The target is a transcription factor of the ArsR/SmtB family from Kingella, possibly just one domain of it. The site combines a helical stretch with neighboring strands and loops, offering acidic, polar and hydrophobic side chains.

Target sequence: MNAPAAESRPFPPAAAPQDDSEHAAGLLKILSHPERLQLSRLLRESERSLDEMTALTGLSVGTVSKHLSRMRRFGMVDFVRYHSVLLYRLTSEPARRVLDALYPPPAAQTPSGSLKAKSAARIVRNKSRKT

Our starting design is an 89-residue minibinder: SKAKKLIKELIKLFEEAKKYSKNPKIAAILKNFFVKFLKEAEKSKSKEEKLFYAKRAKNRFKTVLGRDPNSKIYKKFKKALKKFKKAIQ

Predicted complex (target, then binder):
Amino acid sequence: MNAPAAESRPFPPAAAPQDDSEHAAGLLKILSHPERLQLSRLLRESERSLDEMTALTGLSVGTVSKHLSRMRRFGMVDFVRYHSVLLYRLTSEPARRVLDALYPPPAAQTPSGSLKAKSAARIVRNKSRKT
Amino acid sequence: SKAKKLIKELIKLFEEAKKYSKNPKIAAILKNFFVKFLKEAEKSKSKEEKLFYAKRAKNRFKTVLGRDPNSKIYKKFKKALKKFKKAIQ
Repeated sequence: MNAPAAESRPFPPAAAPQDDSEHAAGLLKILSHPERLQLSRLLRESERSLDEMTALTGLSVGTVSKHLSRMRRFGMVDFVRYHSVLLYRLTSEPARRVLDALYPPPAAQTPSGSLKAKSAARIVRNKSRKT
Repeated sequence: SKAKKLIKELIKLFEEAKKYSKNPKIAAILKNFFVKFLKEAEKSKSKEEKLFYAKRAKNRFKTVLGRDPNSKIYKKFKKALKKFKKAIQ
């Protein structure tokens, strides 16, 4: 009646991809720093140059640059060139959702939420594109 | 042209919005991008790019004005921007 020695004894469930939980924890660590949270909020609103971010936050250029480097290595931000400057942008949708939960956007802005990502991607090519 | 006249009107509204900024350096940086994005929207050939650049200009206006989206100056700005977007179609 009983099958002997079933290999199907549940030992671990199919392991959740370790990177999924670890990636989420890493994202939260980045956002938990007050200055990086501030920068993330600025970048959610619009792509920004380093000069804009230093002026808007009051942080030194070295501090902002260091934070952006860490955020970029994690994959939360990237930059595109516009004329002679780099414009940083927030590329992480999970980060946007965390920010939206903590700092809900104004209700007058509630079109479907995908517009920002597409718009940011398009500015990438514009500096030297056809005109 | 109509589009260039509207750019001048939008710049005047930006100058009014600057009065709410306590930091002239921030306002100058934002104005530079505001004007450049309006000109890029005028020059762009595709409707999608025109709207993209107009949105980037709008974002600088919102930043310099601060967080009062119901202000009278912001309402004037939105009306002028709508006329500009129509004129560059």

Its second and third helices face the target. Every structure here is a computer model, and every effect on binding is predicted from such models, not measured. Substitutions are always in the binder, and each variant is made from, and compared with, the best design so far.

Binder Phe33 rests against the target's Ser49, Glu52, Tyr82, Val85 and Leu87, while binder Asn59 hydrogen-bonds to the target's Glu45 backbone and touches Ser46. True or false: F33M+N59D changes predicted binding very little?

Result: False; it deteriorates. The pose shifts and Asp59 hydrogen-bonds to the target's Ser46, but Met33 reaches only Glu52. A flexible chain probably covers this patch less well than a ring.

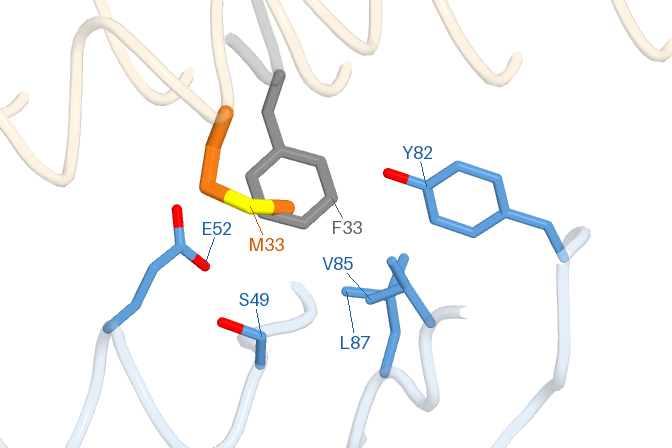
F33M, old side chain gray and new orange, with target Ser49, Glu52, Tyr82, Val85 and Leu87 in blue. Only one of the repeated predictions is pictured each time, with dashes for its possible hydrogen bonds; only those that persist from model to model count as bonds in the text.

Binder Glu49 and Phe52, unlike Phe33, make no steady target contact. Should F33D+E49Y+F52I be considered a downgrade?

Result: Yes, a large predicted downgrade, with no reliable placement on the target. Asp33 would bring negative charge near the target's Glu52, a plausible cause.

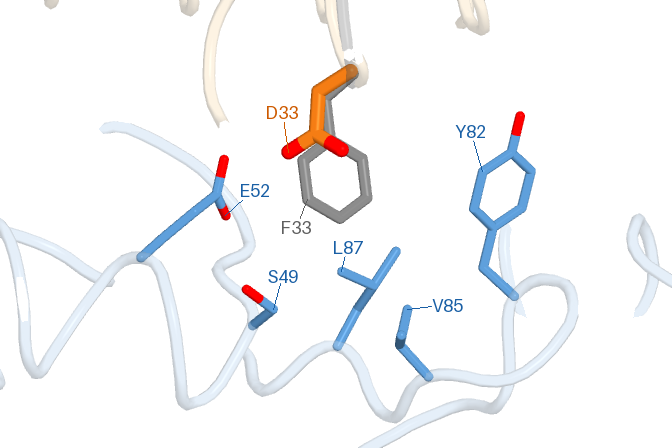
F33D, overlaid on the earlier pose, with target Ser49, Glu52 and Tyr82.

Is there any binding benefit from F33E+E49I, which replaces the same ring and the same non-contacting glutamate?

Result: None; it is a severe predicted liability, and the complex is again uncertain. Glutamate is longer than aspartate but presumably suffers the same repulsion.

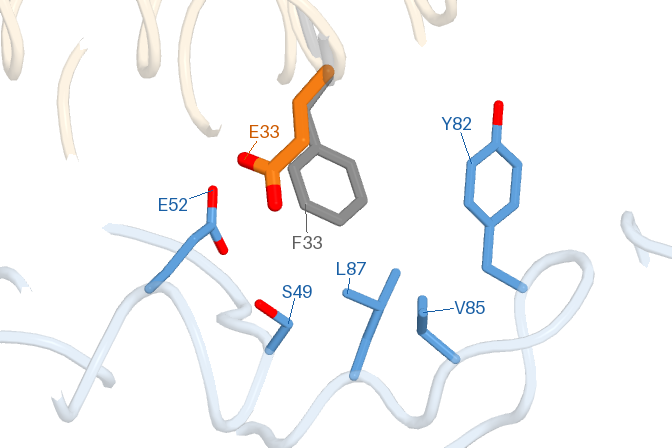
F33E, overlaid on the earlier pose, with target Glu52, Val85 and Leu87.

Binder Asn23 lies in a loop without steady target contact, and binder Glu40 touches the target's Tyr82 and hydrogen-bonds to His83. Does N23D+F33Y+E40F push predicted affinity up or down?

Result: Up, and this becomes the best design so far. In a shifted pose, Tyr33 hydrogen-bonds to the target's Ser49 and Asp51 while still touching Glu52 and Val85. Phe40 lies against target His83 and Val85, and Asp23 stays out of contact. A ring with a polar tip seems suited to this mixed surface, though the substitutions cannot be credited separately.

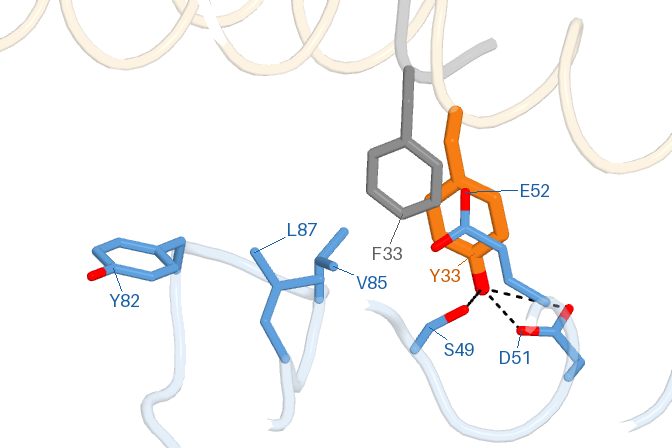
F33Y with target Ser49, Asp51, Glu52 and Val85.

Binder Ile11 and Asn32 have no steady target partners, whereas Tyr33 has those hydrogen bonds. Can you tell me whether I11V+N32D+Y33M improves or worsens modelled binding?

Result: It worsens it greatly. The pose moves, and Met33 touches only the target's Glu52 and Val85. Losing both ring and hydroxyl is the likely cost.

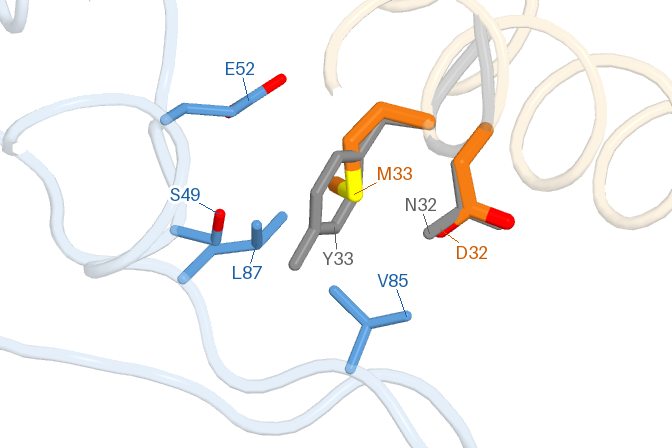
Y33M and N32D, with the old binder overlaid on the new pose, near target Ser49, Glu52 and Val85.

Binder Lys36 only grazes the target's Ser84 and Val85, while binder Thr63 hydrogen-bonds to target Arg48 and leans on it and Leu56. Before we order K36V+T63N, does it hurt binding?

Result: Yes, predicted binding suffers badly, and no dependable complex emerges. Asparagine lacks threonine's methyl group and valine favors helices less than lysine does; either could matter.

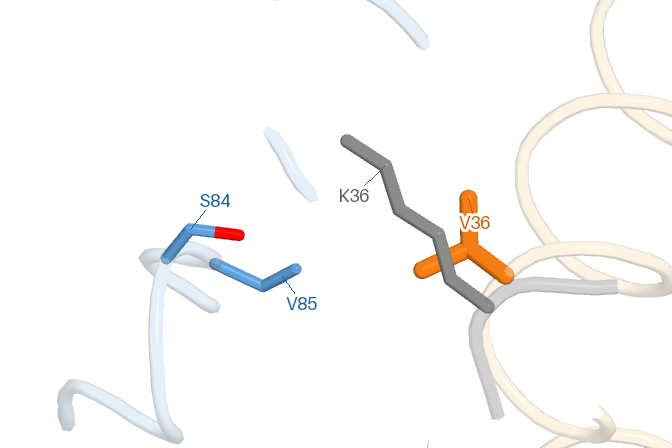
K36V, overlaid on the earlier pose, with target Ser84 and Val85.

On either side of Tyr33, binder Ile26 touches the target's Ala55 and binder Phe37 its Leu87. True or false: I26Y+Y33K+F37I leaves predicted binding about the same?

Result: False; it falls sharply, with the binder's position unresolved. Lysine might seem to suit an acidic patch, but two rings are lost, and Tyr26 may be too bulky.

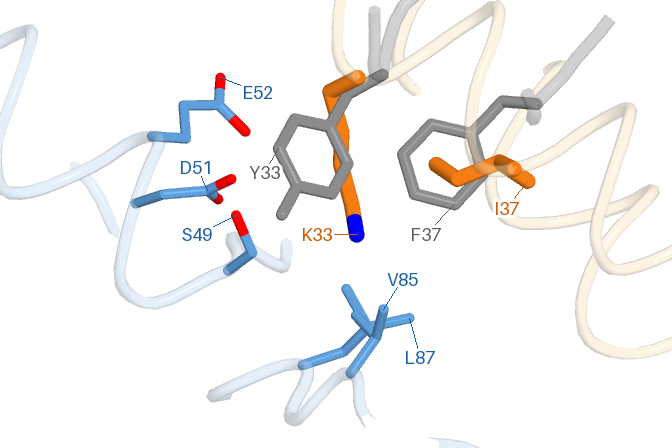
Y33K and F37I with target Asp51, Glu52 and Leu87.

Binder Tyr53 touches the target's Tyr82 and hydrogen-bonds to His83. Binder Arg60 hydrogen-bonds to target Ser46 and the Glu47 backbone, and forms a salt bridge with Glu52. Is F37W+Y53M+R60H, which also enlarges the ring against target Leu87, a downgrade?

Result: Yes, a steep predicted one, without a trustworthy pose. Histidine is shorter and mostly uncharged, so it probably cannot replace arginine's interactions.

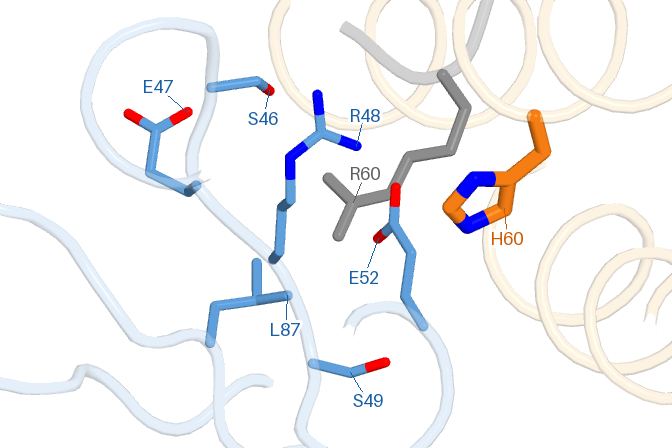
R60H with target Ser46, Glu47 and Glu52.

Binder Arg60 and Thr63 both hydrogen-bond to the target's Ser46 to Arg48 loop. Is any benefit expected from R60P+T63D?

Result: None; it is a major liability, and the model finds no convincing arrangement. Aspartate could in principle pair with target Arg48, but proline removes the salt bridge and likely distorts the helix.

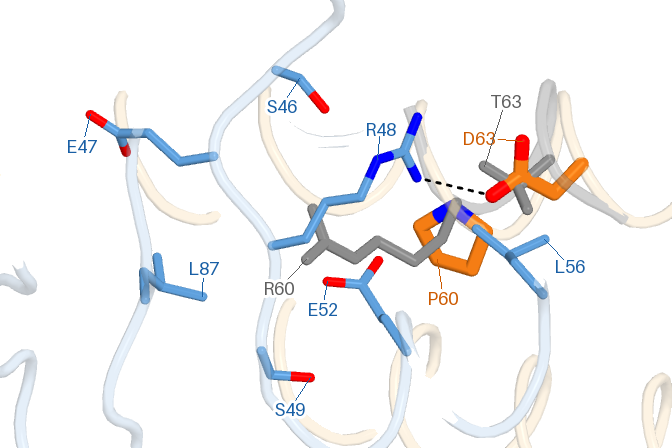
T63D and R60P with target Glu47, Arg48, Glu52 and Leu56.

Binder Phe52 now joins Tyr53 against the target's Tyr82, and binder Ile26 still meets Ala55. In your opinion, does I26F+F52L+Y53R raise or lower predicted affinity?

Result: It lowers it a long way, leaving the pose in doubt. Crowding at binder position 26 or the loss of rings beside target Tyr82 could contribute.

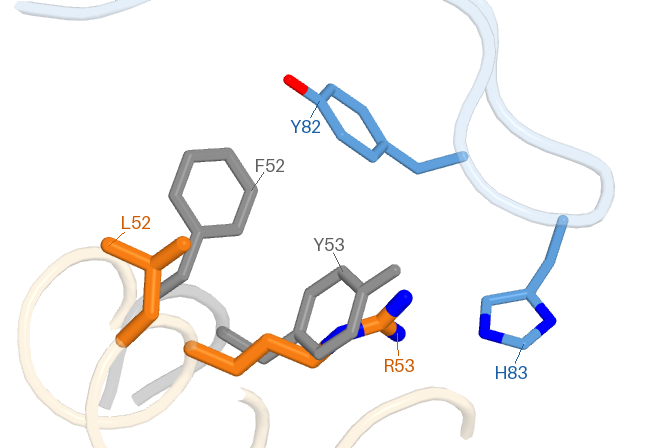
Y53R and F52L, overlaid on the earlier pose, with target Tyr82 and His83.

Binder Ile29 rests on the target's Glu52, as does Tyr33, and binder Phe52 on Tyr82. Does I29K+Y33Q+F52I improve or worsen modelled binding?

Result: It worsens it markedly. In a shifted pose, Gln33 keeps the hydrogen bond to target Ser49 but loses Asp51, Lys29 touches Asp51 without a salt bridge, and Ile52 loses contact. A polar tip without a ring appears insufficient.

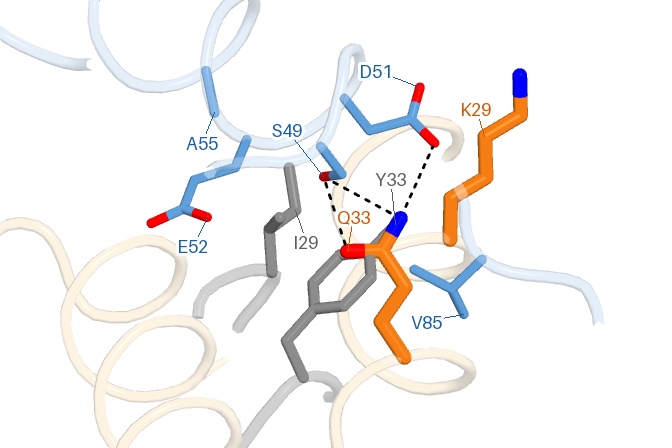
Y33Q and I29K with target Ser49, Asp51 and Glu52.

Binder Ile26 and Ile29 touch the target's Ala55 and Glu52 respectively, and binder Glu49 has no steady partner. Before I26V+I29V+E49K goes on the order sheet, does it hurt binding?

Result: No, it is predicted to help, and we carry it forward. Val26 reaches target Ala55 and Leu56, Val29 reaches Asp51, Glu52 and Ala55, and binder Arg60 regains a salt bridge to target Glu47. Smaller side chains may let the helices nestle closer. Lys49 makes no steady contact, though its charge might favor this acidic site.

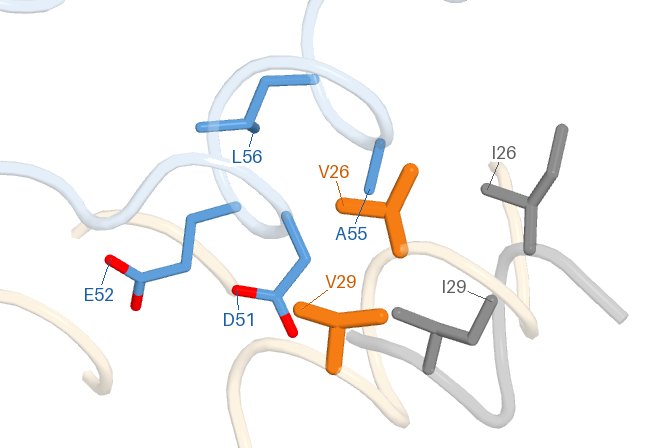
I29V and I26V with target Asp51, Glu52, Ala55 and Leu56.

Binder Lys36, Phe37 and Tyr53 meet the target's strand region: Ser84 and Val85 faintly, Leu87, and Tyr82, respectively. True or false: K36Q+F37I+Y53Q hardly alters predicted binding?

Result: False; it deteriorates greatly, and no pose is reliable. Removing two rings probably strips away too much hydrophobic cover.

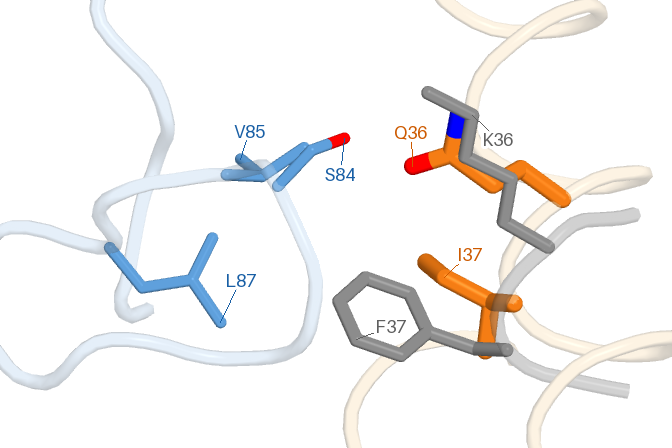
K36Q and F37I with target Ser84, Val85 and Leu87.

Binder Arg56 forms a salt bridge with the target's Glu47, and binder Phe52 touches Tyr82. Should we count F52L+R56Q as a downgrade?

Result: No, it is a predicted upgrade, and becomes the best design so far. Leu52 keeps target Tyr82, Gln56 hydrogen-bonds to Glu47, and a shift brings binder Phe37 onto Tyr82 too. Better packing may outweigh the loss of both salt bridges to Glu47. Leucine at 52 is evidently tolerated here, which casts suspicion on its companions in the earlier variant.

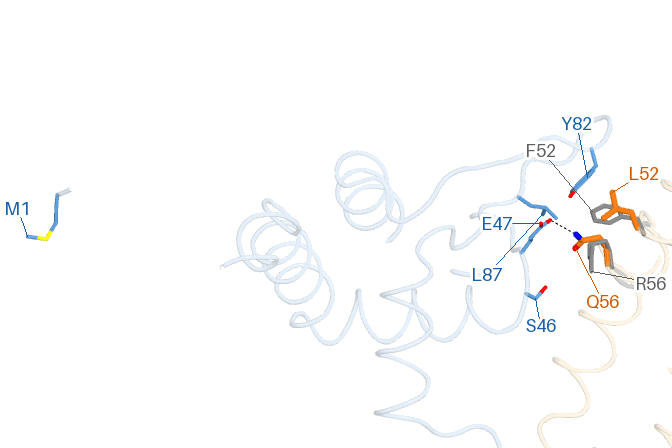
R56Q and F52L with target Glu47 and Tyr82.

Binder Tyr33, Phe37 and Phe40 all touch the target's Val85, with Phe37 also covering Tyr82 and Leu87, and Phe40 His83. Does Y33G+F37L+F40T bring any benefit?

Result: None; it is a serious predicted liability, with no settled complex. The whole aromatic row disappears, and glycine may also loosen the helix.

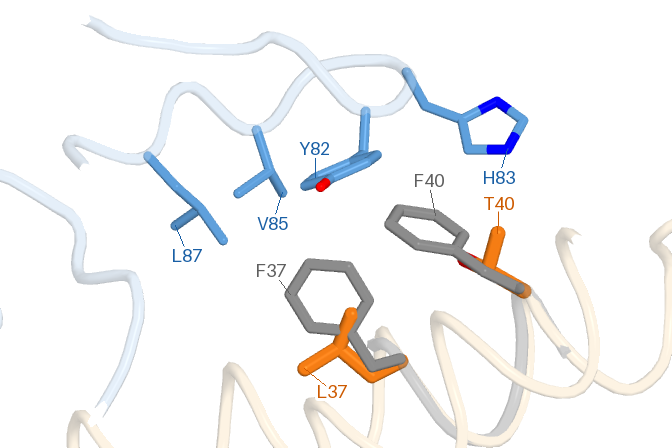
F40T and F37L, overlaid on the earlier pose, with target Tyr82, His83, Val85 and Leu87.

Binder Tyr33 bonds to the target's Ser49 and Asp51, Phe37 covers the target's strands, and binder Arg60 pairs with its Glu52. Which way does Y33W+F37L+R60Y push predicted affinity?

Result: Far down, and the placement is uncertain. Added rings apparently cannot make up for the lost hydroxyl, charge and packing.

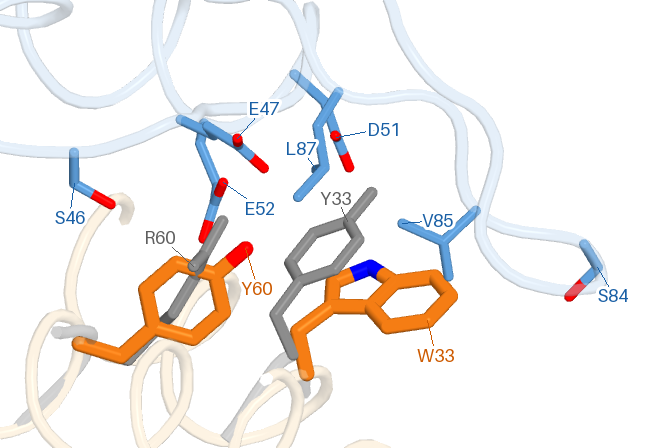
Y33W and R60Y, overlaid on the earlier pose, with target Glu47, Asp51 and Glu52.

Binder Asn59 hydrogen-bonds to the target's Ser46, Tyr33 to its Ser49 and Asp51, and binder Phe40 touches its His83 and Val85. Is Y33F+F40E+N59D expected to improve or worsen binding?

Result: To worsen it greatly. Phe33 and Asp59 still touch the target but lose their hydrogen bonds, and Glu40 has no steady contact. Restoring the starting residues at 33 and 40 supports, without isolating, the value of tyrosine and phenylalanine there.

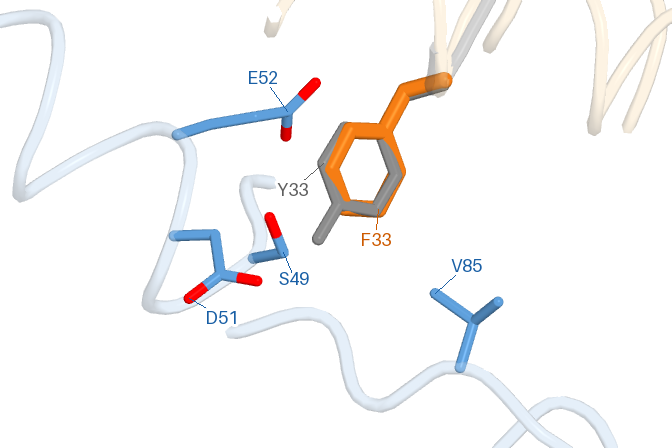
Y33F, with the old binder overlaid on the new pose, near target Ser49, Asp51, Glu52 and Val85.

The best design overall carries N23D+I26V+I29V+F33Y+E40F+E49K+F52L+R56Q. It is predicted to bind far better than the start, with a confidently modelled interface.

Final sequence: SKAKKLIKELIKLFEEAKKYSKDPKVAAVLKNYFVKFLKFAEKSKSKEKKLLYAKQAKNRFKTVLGRDPNSKIYKKFKKALKKFKKAIQ

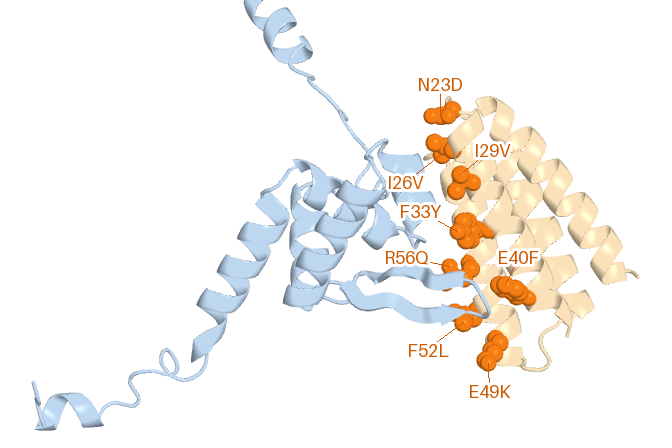
The final complex, target pale blue and binder pale orange, with side chains that differ from the start as orange spheres.

What does this target want? Since the substitutions come in groups, single positions are judged by inference. The predictions favor an aromatic row on the binder's second helix: Tyr33 hydrogen-bonding to the target's Ser49 and Asp51, with Phe37 and Phe40 covering its Tyr82, His83, Val85 and Leu87. Small hydrophobic side chains at binder positions 26 and 29 suit the target helix around Ala55.

On the third helix, they favor Leu52 and Tyr53 against the target's Tyr82, neutral hydrogen-bonding groups at 56, 59 and 63 along its Ser46 to Arg48 loop, and Arg60 paired with its Glu52. They disfavor variants that put acids at binder positions 33, 40, 59 or 63, place rings at 26, or replace Tyr33, Phe37, Tyr53 or Arg60.